User: The target is an Abi-like protein from Micromonospora.

Target sequence: MDEDEARRMIALLSPERMAPYLNRCAGNSVAAIRLYYWNIDVTRALQAHLPFFEPILRNSMAAQLATLTGRVDWWHAGALPLRKPEAARLDRALQACGPRQPSLRVGDVLTELSLGFWAALLGREYEMTLWRPALRHAFPEYRGARGPLHRDLHHLNRLRNRMAHHEPIHHRHLAADNEKIFLIMGYVSSFAATSVRANDRVPEELARKPKL

Starting nanobody, numbered sequentially: EVQLQASGGGLVQAGGSLRLSCAASGRTDDRYITAWFRQAPGKEREFVTAIFLFNGSASYTDSVKGRFTISRDNAKNTVYLEMNSLKPEDTAVYYCATVRPGSAGPISSEEFYQYWGQGTQVTVSS

In silico complex, binder last:
């Protein structure tokens, strides 16, 4: 792509969208467009993990909440002492499933709850009510405290949200992000982490990062 | 489309141990929840324990906590119930049941489970 083609593409994408890339590349349009394409490629490689990471994490935590409450619909009738932000997220998920009454499907509710919801349940507020009695068991290979795990999931949730909104991630320590995904997946299941890592294309994309 | 075979029952003295097995055949995967229920003579069938095959998470009725352990071997499509420190009141026909949950419901409810095995008799003498 020559400089005229790069400037034309930047105009089509908008200066606002391209600003993070232009700023990183000191205004060089060709370099900014190369970084933009690479950001797409590395995002795609990281996103390939999420159809495994999110369901595996979610299903493990949901099973522990079901065990704690005695119901697969563990959200029923205030069974968990959820704080207002998490209760509101749950309420929105239930509203999104509303037309499916009276046969509410548990899987539909779980699908409406994002990584942010599950990360929030590892917050300090839930140490005694959720972590110690139940949620620590969702991570059978983890021997650490709740706090570090919560911080790591919160960090990955921010990454996941940026990728979902097509926002720049090129500034992040992506090798560390990638390893954290597999580490936490391994806390739930070492088999899952090993299986998904066999097809990890993130190292290839990191080796291809444009020089700035 | 799922068939369950419960086995391992028998006669045992109080304080003894037994291991029950629930072997599954047909269409199974690790999304199933498998439970043990029991029915003593003249009583209604009651929940004992359940396990999530996905990750081994388990729930127990209060009267068996610390004495009974449920486990699974997904490679063999089998769920086990290890019963220790058995008491005469544990005497019952033990049934395994399973479901791939789609609808809401309590894990301890018979109606929650779709497929049921034949019972195996456990008798605990004093």
């Amino acid at each position: 792509m020559d400089e005229d083609e790069a400037r034309r593409m930047i105009a089509l994408l908008s200066p606002e969208r391209m600003a993070p890339y232009l700023n990183r590349c000191a205004g060089n349009s060709v370099a900014a467009i190369r970084l933009y394409y690479w950001n797409i490629d590395v995002t795609r490689a990281l996103q390939a993990h999420l159809p495994f990471f999110e369901p595996i994490l979610r299903n493990s935590m949901a099973a522990q909440l079901a065990t704690l409450t005695g119901r697969v619909d563990w959200w029923h009738a205030g069974a968990l002492p959820l704080r207002k932000p998490e209760a509101a997220r749950l309420d929105r998920a239930l509203q999104a499933c509303g037309p499916r009454q009276p046969s509410l499907r548990v899987g539909d509710v779980l699908t409406e709850l994002s990584l942010g919801f599950w990360a929030a349940l590892l917050g300090r507020e839930y140490e005694m009510t959720l972590w110690r009695p139940a949620l620590r068991h969702a991570f059978p290979e983890y021997r650490g405290a709740r706090g570090p795990l919560h911080r790591d999931l919160h960090h990955l949730n921010r990454l996941r949200n940026r990728m979902a909104h097509h926002e720049p991630i090129h500034h992040r320590h992506l090798a560390a992000d990638n390893e954290k995904i597999f580490l936490i997946m391994g806390y739930v299941s070492s088999f899952a982490a090993t299986s998904v890592r066999a097809n990890d294309r993130v190292p290839e994309e990191l080796a291809r990062k444009p020089k700035l | 489309e799922v068939q369950l075979q419960a086995s391992g029952g028998g006669l045992v003295q109080a304080g003894g141990s037994l291991r029950l097995s629930c072997a599954a055949s047909g269409r199974t995967d690790d999304r199933y929840i498998t439970a043990w229920f029991r029915q003593a003579p003249g009583k209604e069938r009651e929940f004992v324990t359940a396990i999530f095959l996905f990750n081994g998470s388990a729930s127990y009725t209060d009267s068996v906590k610390g004495r009974f352990t449920i486990s699974r071997d997904n490679a063999k499509n089998t769920v086990y119930l290890e019963m220790n420190s058995l008491k005469p009141e544990d005497t019952a026909v033990y049934y395994c049941a399973t479901v791939r949950p789609g609808s809401a419901g309590p894990i301890s409810s018979e109606e929650f489970y779709q497929y049921w095995g034949q019972g195996t008799q456990v008798t605990v003498s004093s």

All structures and outcomes here are computed predictions, with no experimental confirmation.

The first trial is Gly102Asp, in the binder's CDR3 loop. The glycine shares a backbone hydrogen bond with target Val106. What happens?

Model: Computed binding goes up, and this becomes the baseline. Asp102 keeps the backbone bond, rests against target Arg105 and forms a salt bridge with it. Pairing those opposite charges probably explains the gain.

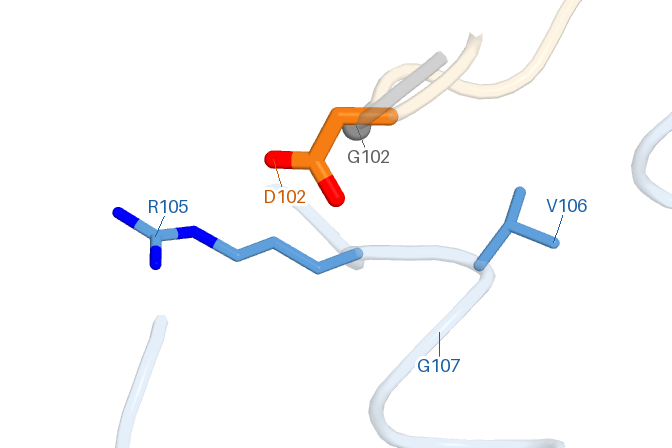
Gly102Asp with target Arg105, Val106 and Gly107, showing the old side chain in gray, the new in orange and target residues in blue. In every panel, a dashed line is a polar contact in that particular model; the text counts only contacts that most of the models share.

User: What about Gly105Leu? This CDR3 glycine hydrogen-bonds through its backbone to target Asp73 and the backbone of Val72.

Model: It scores far below the baseline, so glycine stays. The binder can no longer be placed reliably. Such a close backbone approach may leave no room for a side chain, or require a bend that glycine adopts most easily.

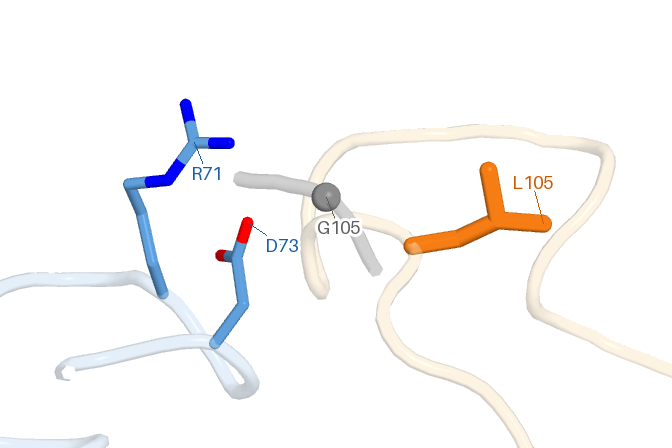
Gly105Leu beside target Arg71 and Asp73.

User: In CDR2, Ser59 only grazes target Thr67. How does Ser59Asn fare?

Model: Predicted binding is about level, and the mutation is not kept. Asn59 hydrogen-bonds to the backbone of Thr67, but binder Ile107 loses its contact with target Ala66. The two effects may cancel.

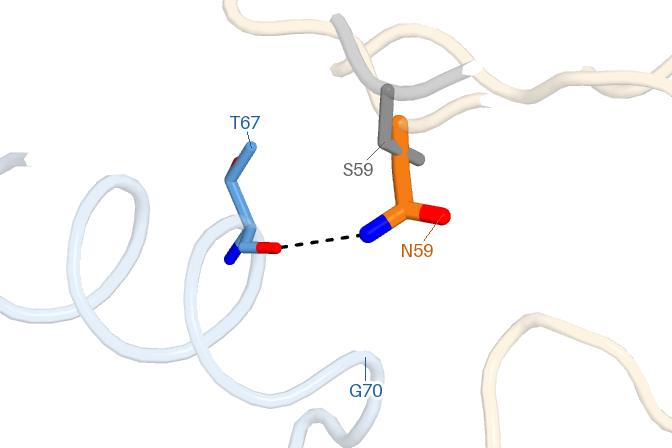
Ser59Asn near target Thr67 and Gly70.

User: And Asp102Gln? The aspartate pairs with target Arg105 and bonds to the backbone of Val106.

Model: The modelled interaction gets much weaker, so Asp102 stays. Glutamine preserves the backbone bond but loses both the packing and the salt bridge with Arg105. This suggests that a neutral polar group cannot stand in for the negative charge.

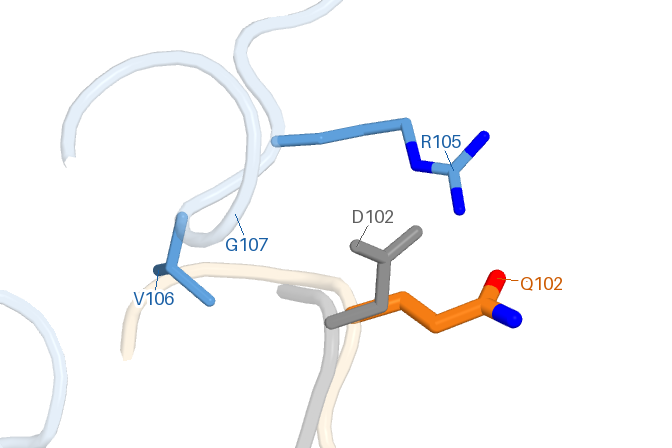
Asp102Gln with target Arg105, Val106 and Gly107.

User: Next is Phe54Tyr+Gly105Arg. Phe54, in CDR2, lies against Asn59 and Ser60 on a target helix, while Gly105 bonds to target Val72 and Asp73.

Model: The pair comes out far behind in the prediction and is dropped. No dependable binding arrangement emerges. Losing Gly105 could be enough, given the leucine result, so the tyrosine's own effect is unknown.

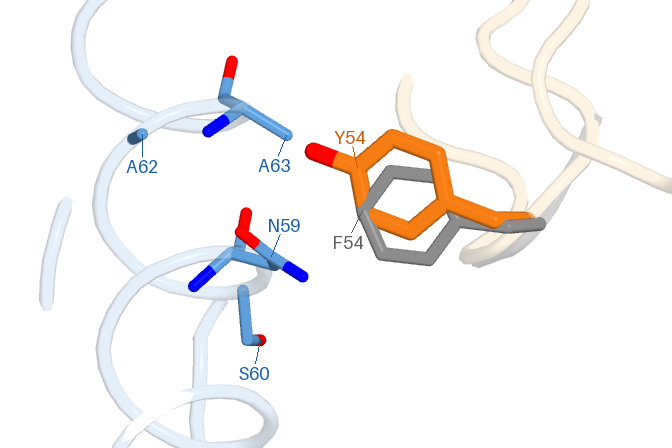
Phe54Tyr overlaid on the baseline's pose, with target Asn59, Ser60, Ala62 and Ala63.

User: What does Asp102Phe do? It replaces the salt-bridge partner of target Arg105 with an aromatic ring.

Model: Computed binding goes down sharply, and the baseline stands. The binder's position becomes uncertain. Phenylalanine removes the charge and adds bulk, either of which could contribute.

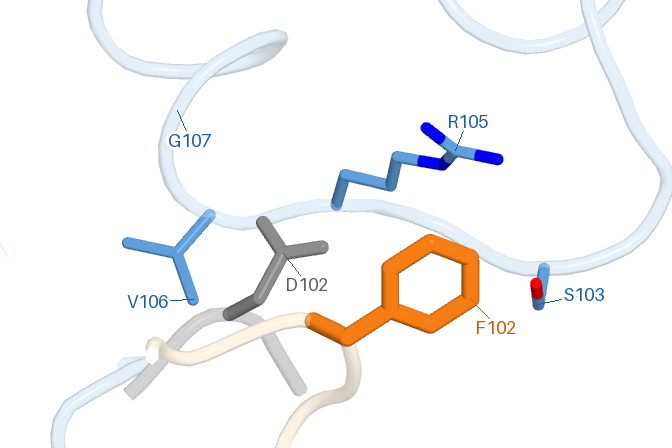
Asp102Phe among target Ser103, Arg105, Val106 and Gly107.

User: How about Ser59Gln, at the serine that brushes target Thr67?

Model: It scores far below the baseline, so serine remains. Gln59 hydrogen-bonds to the backbone of Thr67, just as asparagine does. The contacts do not explain why the longer side chain fares so much worse.

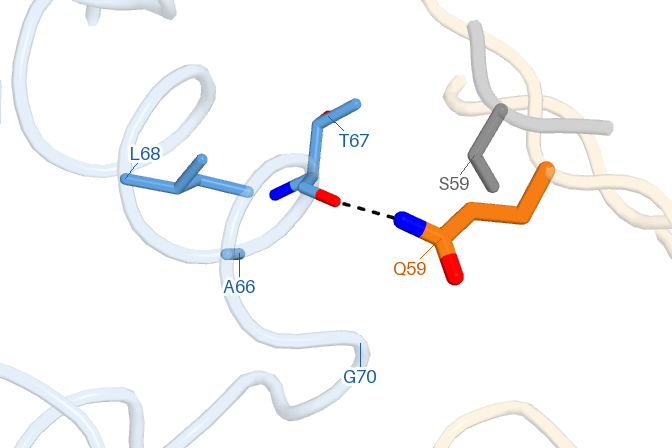
Ser59Gln near target Ala66, Thr67, Leu68 and Gly70.

User: Consider Ser103Arg+Ile107Arg, both in CDR3. Binder Ser103 lightly touches target Val72 and Val106. Ile107 sits against target Ala66 and Gly70, sharing a backbone hydrogen bond with the latter.

Model: This is a much poorer predicted binder and is set aside. It has no reliable placement on the target. A long, charged arginine may suit the small Ala66 and Gly70 patch badly, but neither mutation is tested alone.

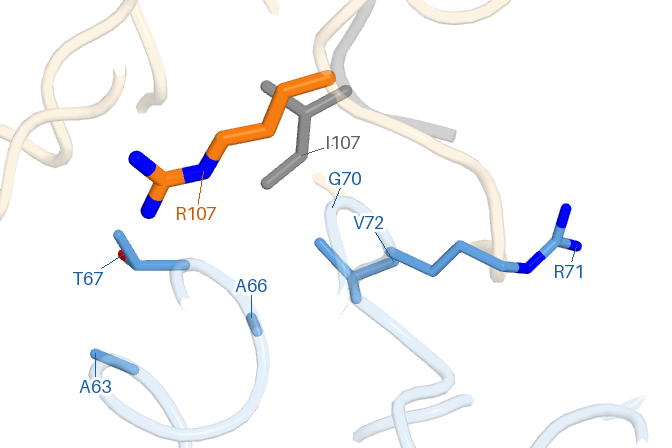
Ile107Arg overlaid on the baseline's pose, with target residues including Ala66, Gly70 and Val72.

User: What of Ser57Tyr+Pro106Asn? Ser57 in CDR2 hydrogen-bonds to target Gln64, and Pro106 in CDR3 leans on target Arg71.

Model: The modelled interaction gets far weaker, and neither is kept. The complex is too uncertain to read contacts from. Tyrosine might crowd the helix, or losing proline might loosen the loop.

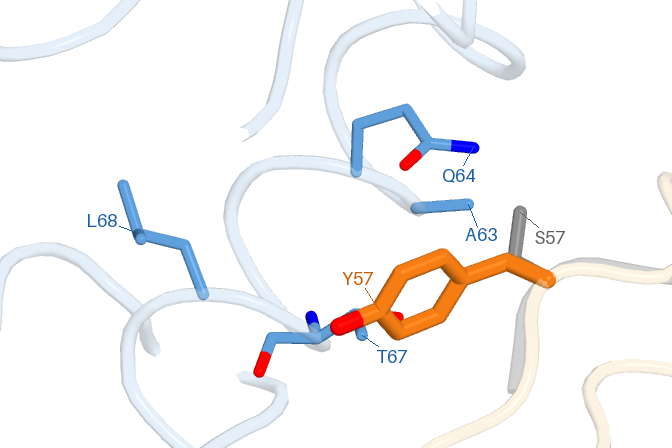
Ser57Tyr overlaid on the baseline's pose, with target Ala63, Gln64, Thr67 and Leu68.

User: And Phe52Trp+Ala104Arg? Phe52 in CDR2 covers target Ala63 and Ala66, while Ala104 in CDR3 meets target Asp73.

Model: Computed binding falls steeply, leaving the baseline unchanged. The prediction settles on no trustworthy arrangement. Arginine could in principle pair with Asp73, but both mutations add bulk where space may be limited, and their effects cannot be separated.

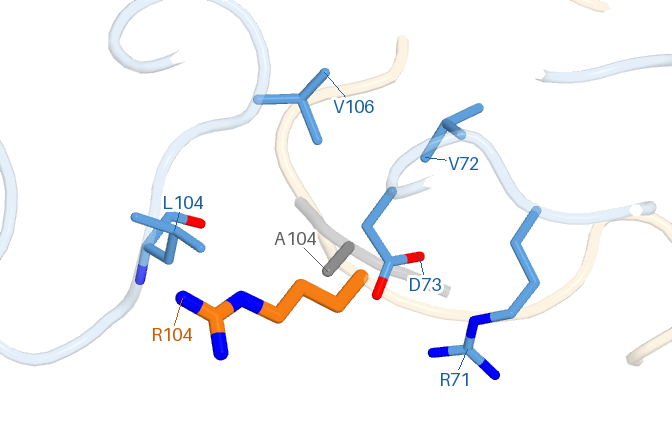
Ala104Arg overlaid on the baseline's pose, with target residues including Arg71, Val72 and Asp73.

User: Next comes Asp102Leu+Gly105Ile, changing the partner of target Arg105 and the glycine bonded to target Val72 and Asp73.

Model: It comes out far behind in the prediction and is discarded. Where the binder sits is unresolved. Lost charge and a crowded loop are both plausible causes, consistent with the single mutations at these positions.

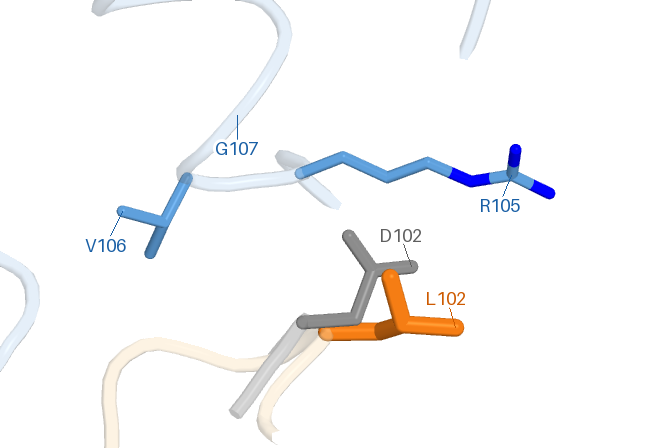
Asp102Leu overlaid on the baseline's pose, with target Arg105, Val106 and Gly107.

User: What happens with Pro101Val? This CDR3 proline makes only glancing contact with target Val72.

Model: The modelled interaction gets much stronger, and Val101 joins Asp102 in the baseline. Valine itself just skims target Val72 and Val106. Elsewhere, Asp102 gains a hydrogen bond to the backbone of target Gly107, and binder Ile107 settles against Val72, while Phe54 loses its contact with target Ser60. The benefit is probably indirect: removing proline's backbone constraint may let neighboring residues fit better.

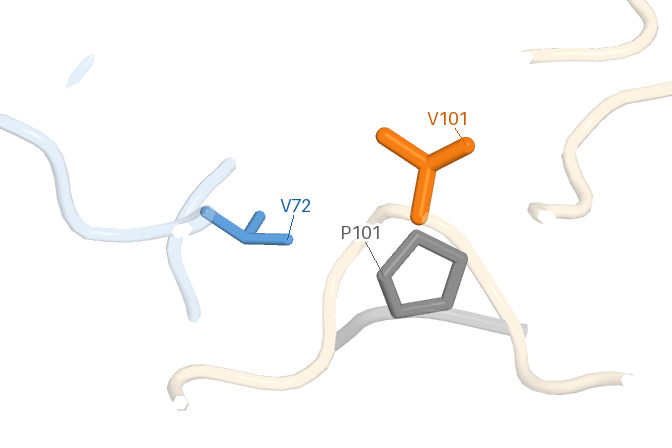
Pro101Val beside target Val72.

User: How does Ser57Ala+Ile107Leu fare? Ser57 bonds to target Gln64. Ile107 contacts target Ala66, Gly70 and Val72, with a backbone bond to Gly70.

Model: It comes out ahead in the prediction, and both mutations enter the baseline. Ala57 gives up the hydrogen bond and nestles against target Ala63. Leu107 keeps the bond and packing at Gly70 but loses the other contacts. A small nonpolar residue may suit the helix face, though neither mutation can be credited alone.

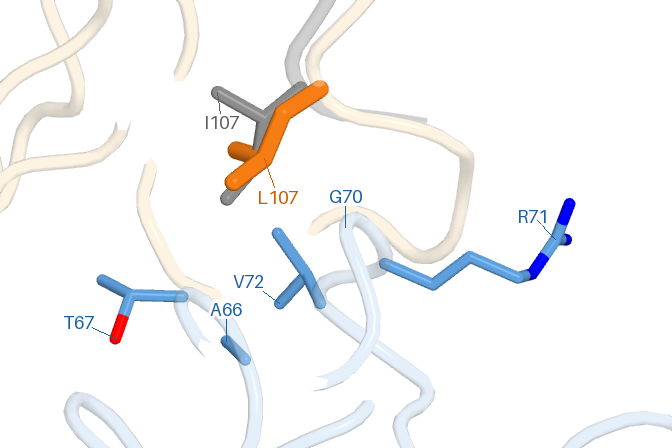
Ile107Leu with target Ala66, Thr67, Gly70, Arg71 and Val72.

User: And Ala58Asn, in CDR2? The alanine hardly reaches target Thr67.

Model: Computed binding is essentially unchanged, so alanine stays. Asn58 makes the same marginal contact, suggesting that this side chain contributes little to the interface.

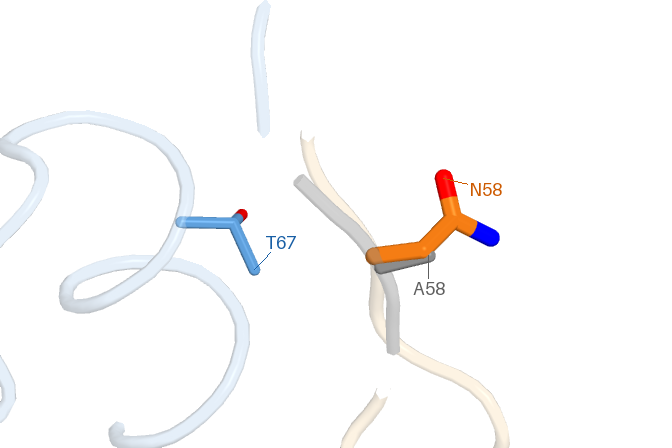
Ala58Asn near target Thr67.

User: What about Phe54Leu+Gly105Asn? Phe54 now rests on target Asn59 and Ala63, and Gly105 still bonds to target Val72 and Asp73.

Model: It scores far below the baseline and is not carried forward. No convincing placement is found. Every tested replacement of Gly105 shares this result, making it the likelier cause, although losing the aromatic ring may also matter.

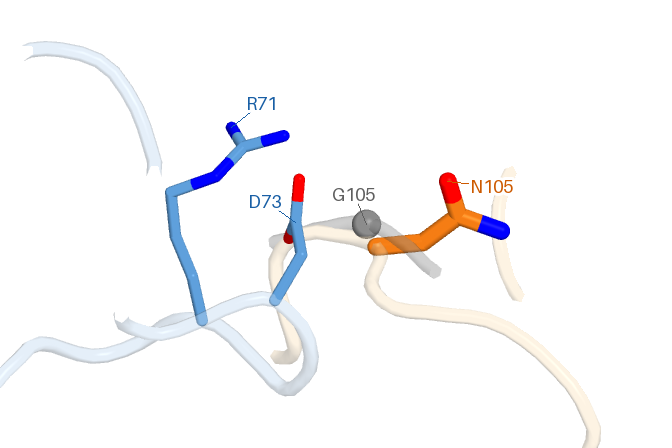
Gly105Asn overlaid on the baseline's pose, with target Arg71 and Asp73.

User: Which design is best overall?

Model: The one carrying Ser57Ala+Pro101Val+Gly102Asp+Ile107Leu. It is a far better predicted binder than the start, with a confidently modelled interface.

Final sequence: EVQLQASGGGLVQAGGSLRLSCAASGRTDDRYITAWFRQAPGKEREFVTAIFLFNGAASYTDSVKGRFTISRDNAKNTVYLEMNSLKPEDTAVYYCATVRVDSAGPLSSEEFYQYWGQGTQVTVSS

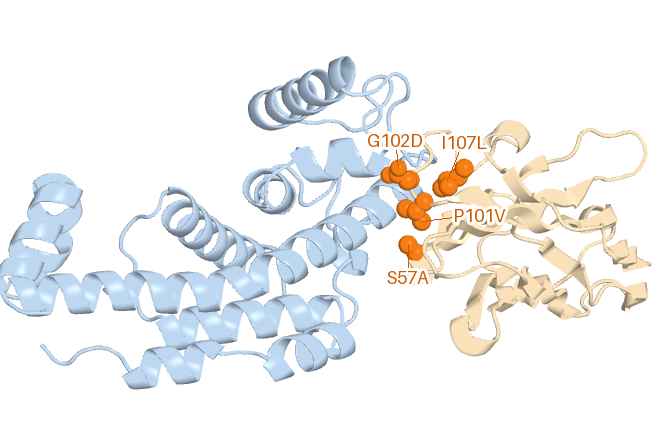
The final complex, with the target pale blue, the binder pale orange and side chains that differ from the start as orange spheres.

User: What does this target want from a binder?

Model: The predictions favor a CDR3 that meets the target backbone to backbone, with binder positions 102, 105 and 107 bonding to target Val106, Val72 and Gly70 respectively. They favor glycine at 105, valine over proline at 101, and aspartate at 102. That aspartate lies against target Arg105, though the final model shows hydrogen bonds to the backbone of target Val106 and Gly107 without the earlier salt bridge.

Nonpolar side chains supply much of the rest. Binder Ala104, Pro106, Leu107 and Phe112 cover the target loop from Gly70 to Asp73. Phe52, Phe54 and Ala57 gather around target Ala63 on the helix, with the small, polar Ser59 against target Thr67. Ala57 and Leu107 are supported only as a pair.

The predictions argue against a side chain at binder position 105, a neutral residue at 102 and glutamine at 59. They also disfavor the tested pairs that introduce arginine or larger aromatic rings, though individual blame there is uncertain. Overall, they appear to favor a close fit that preserves the backbone bonds over added bulk.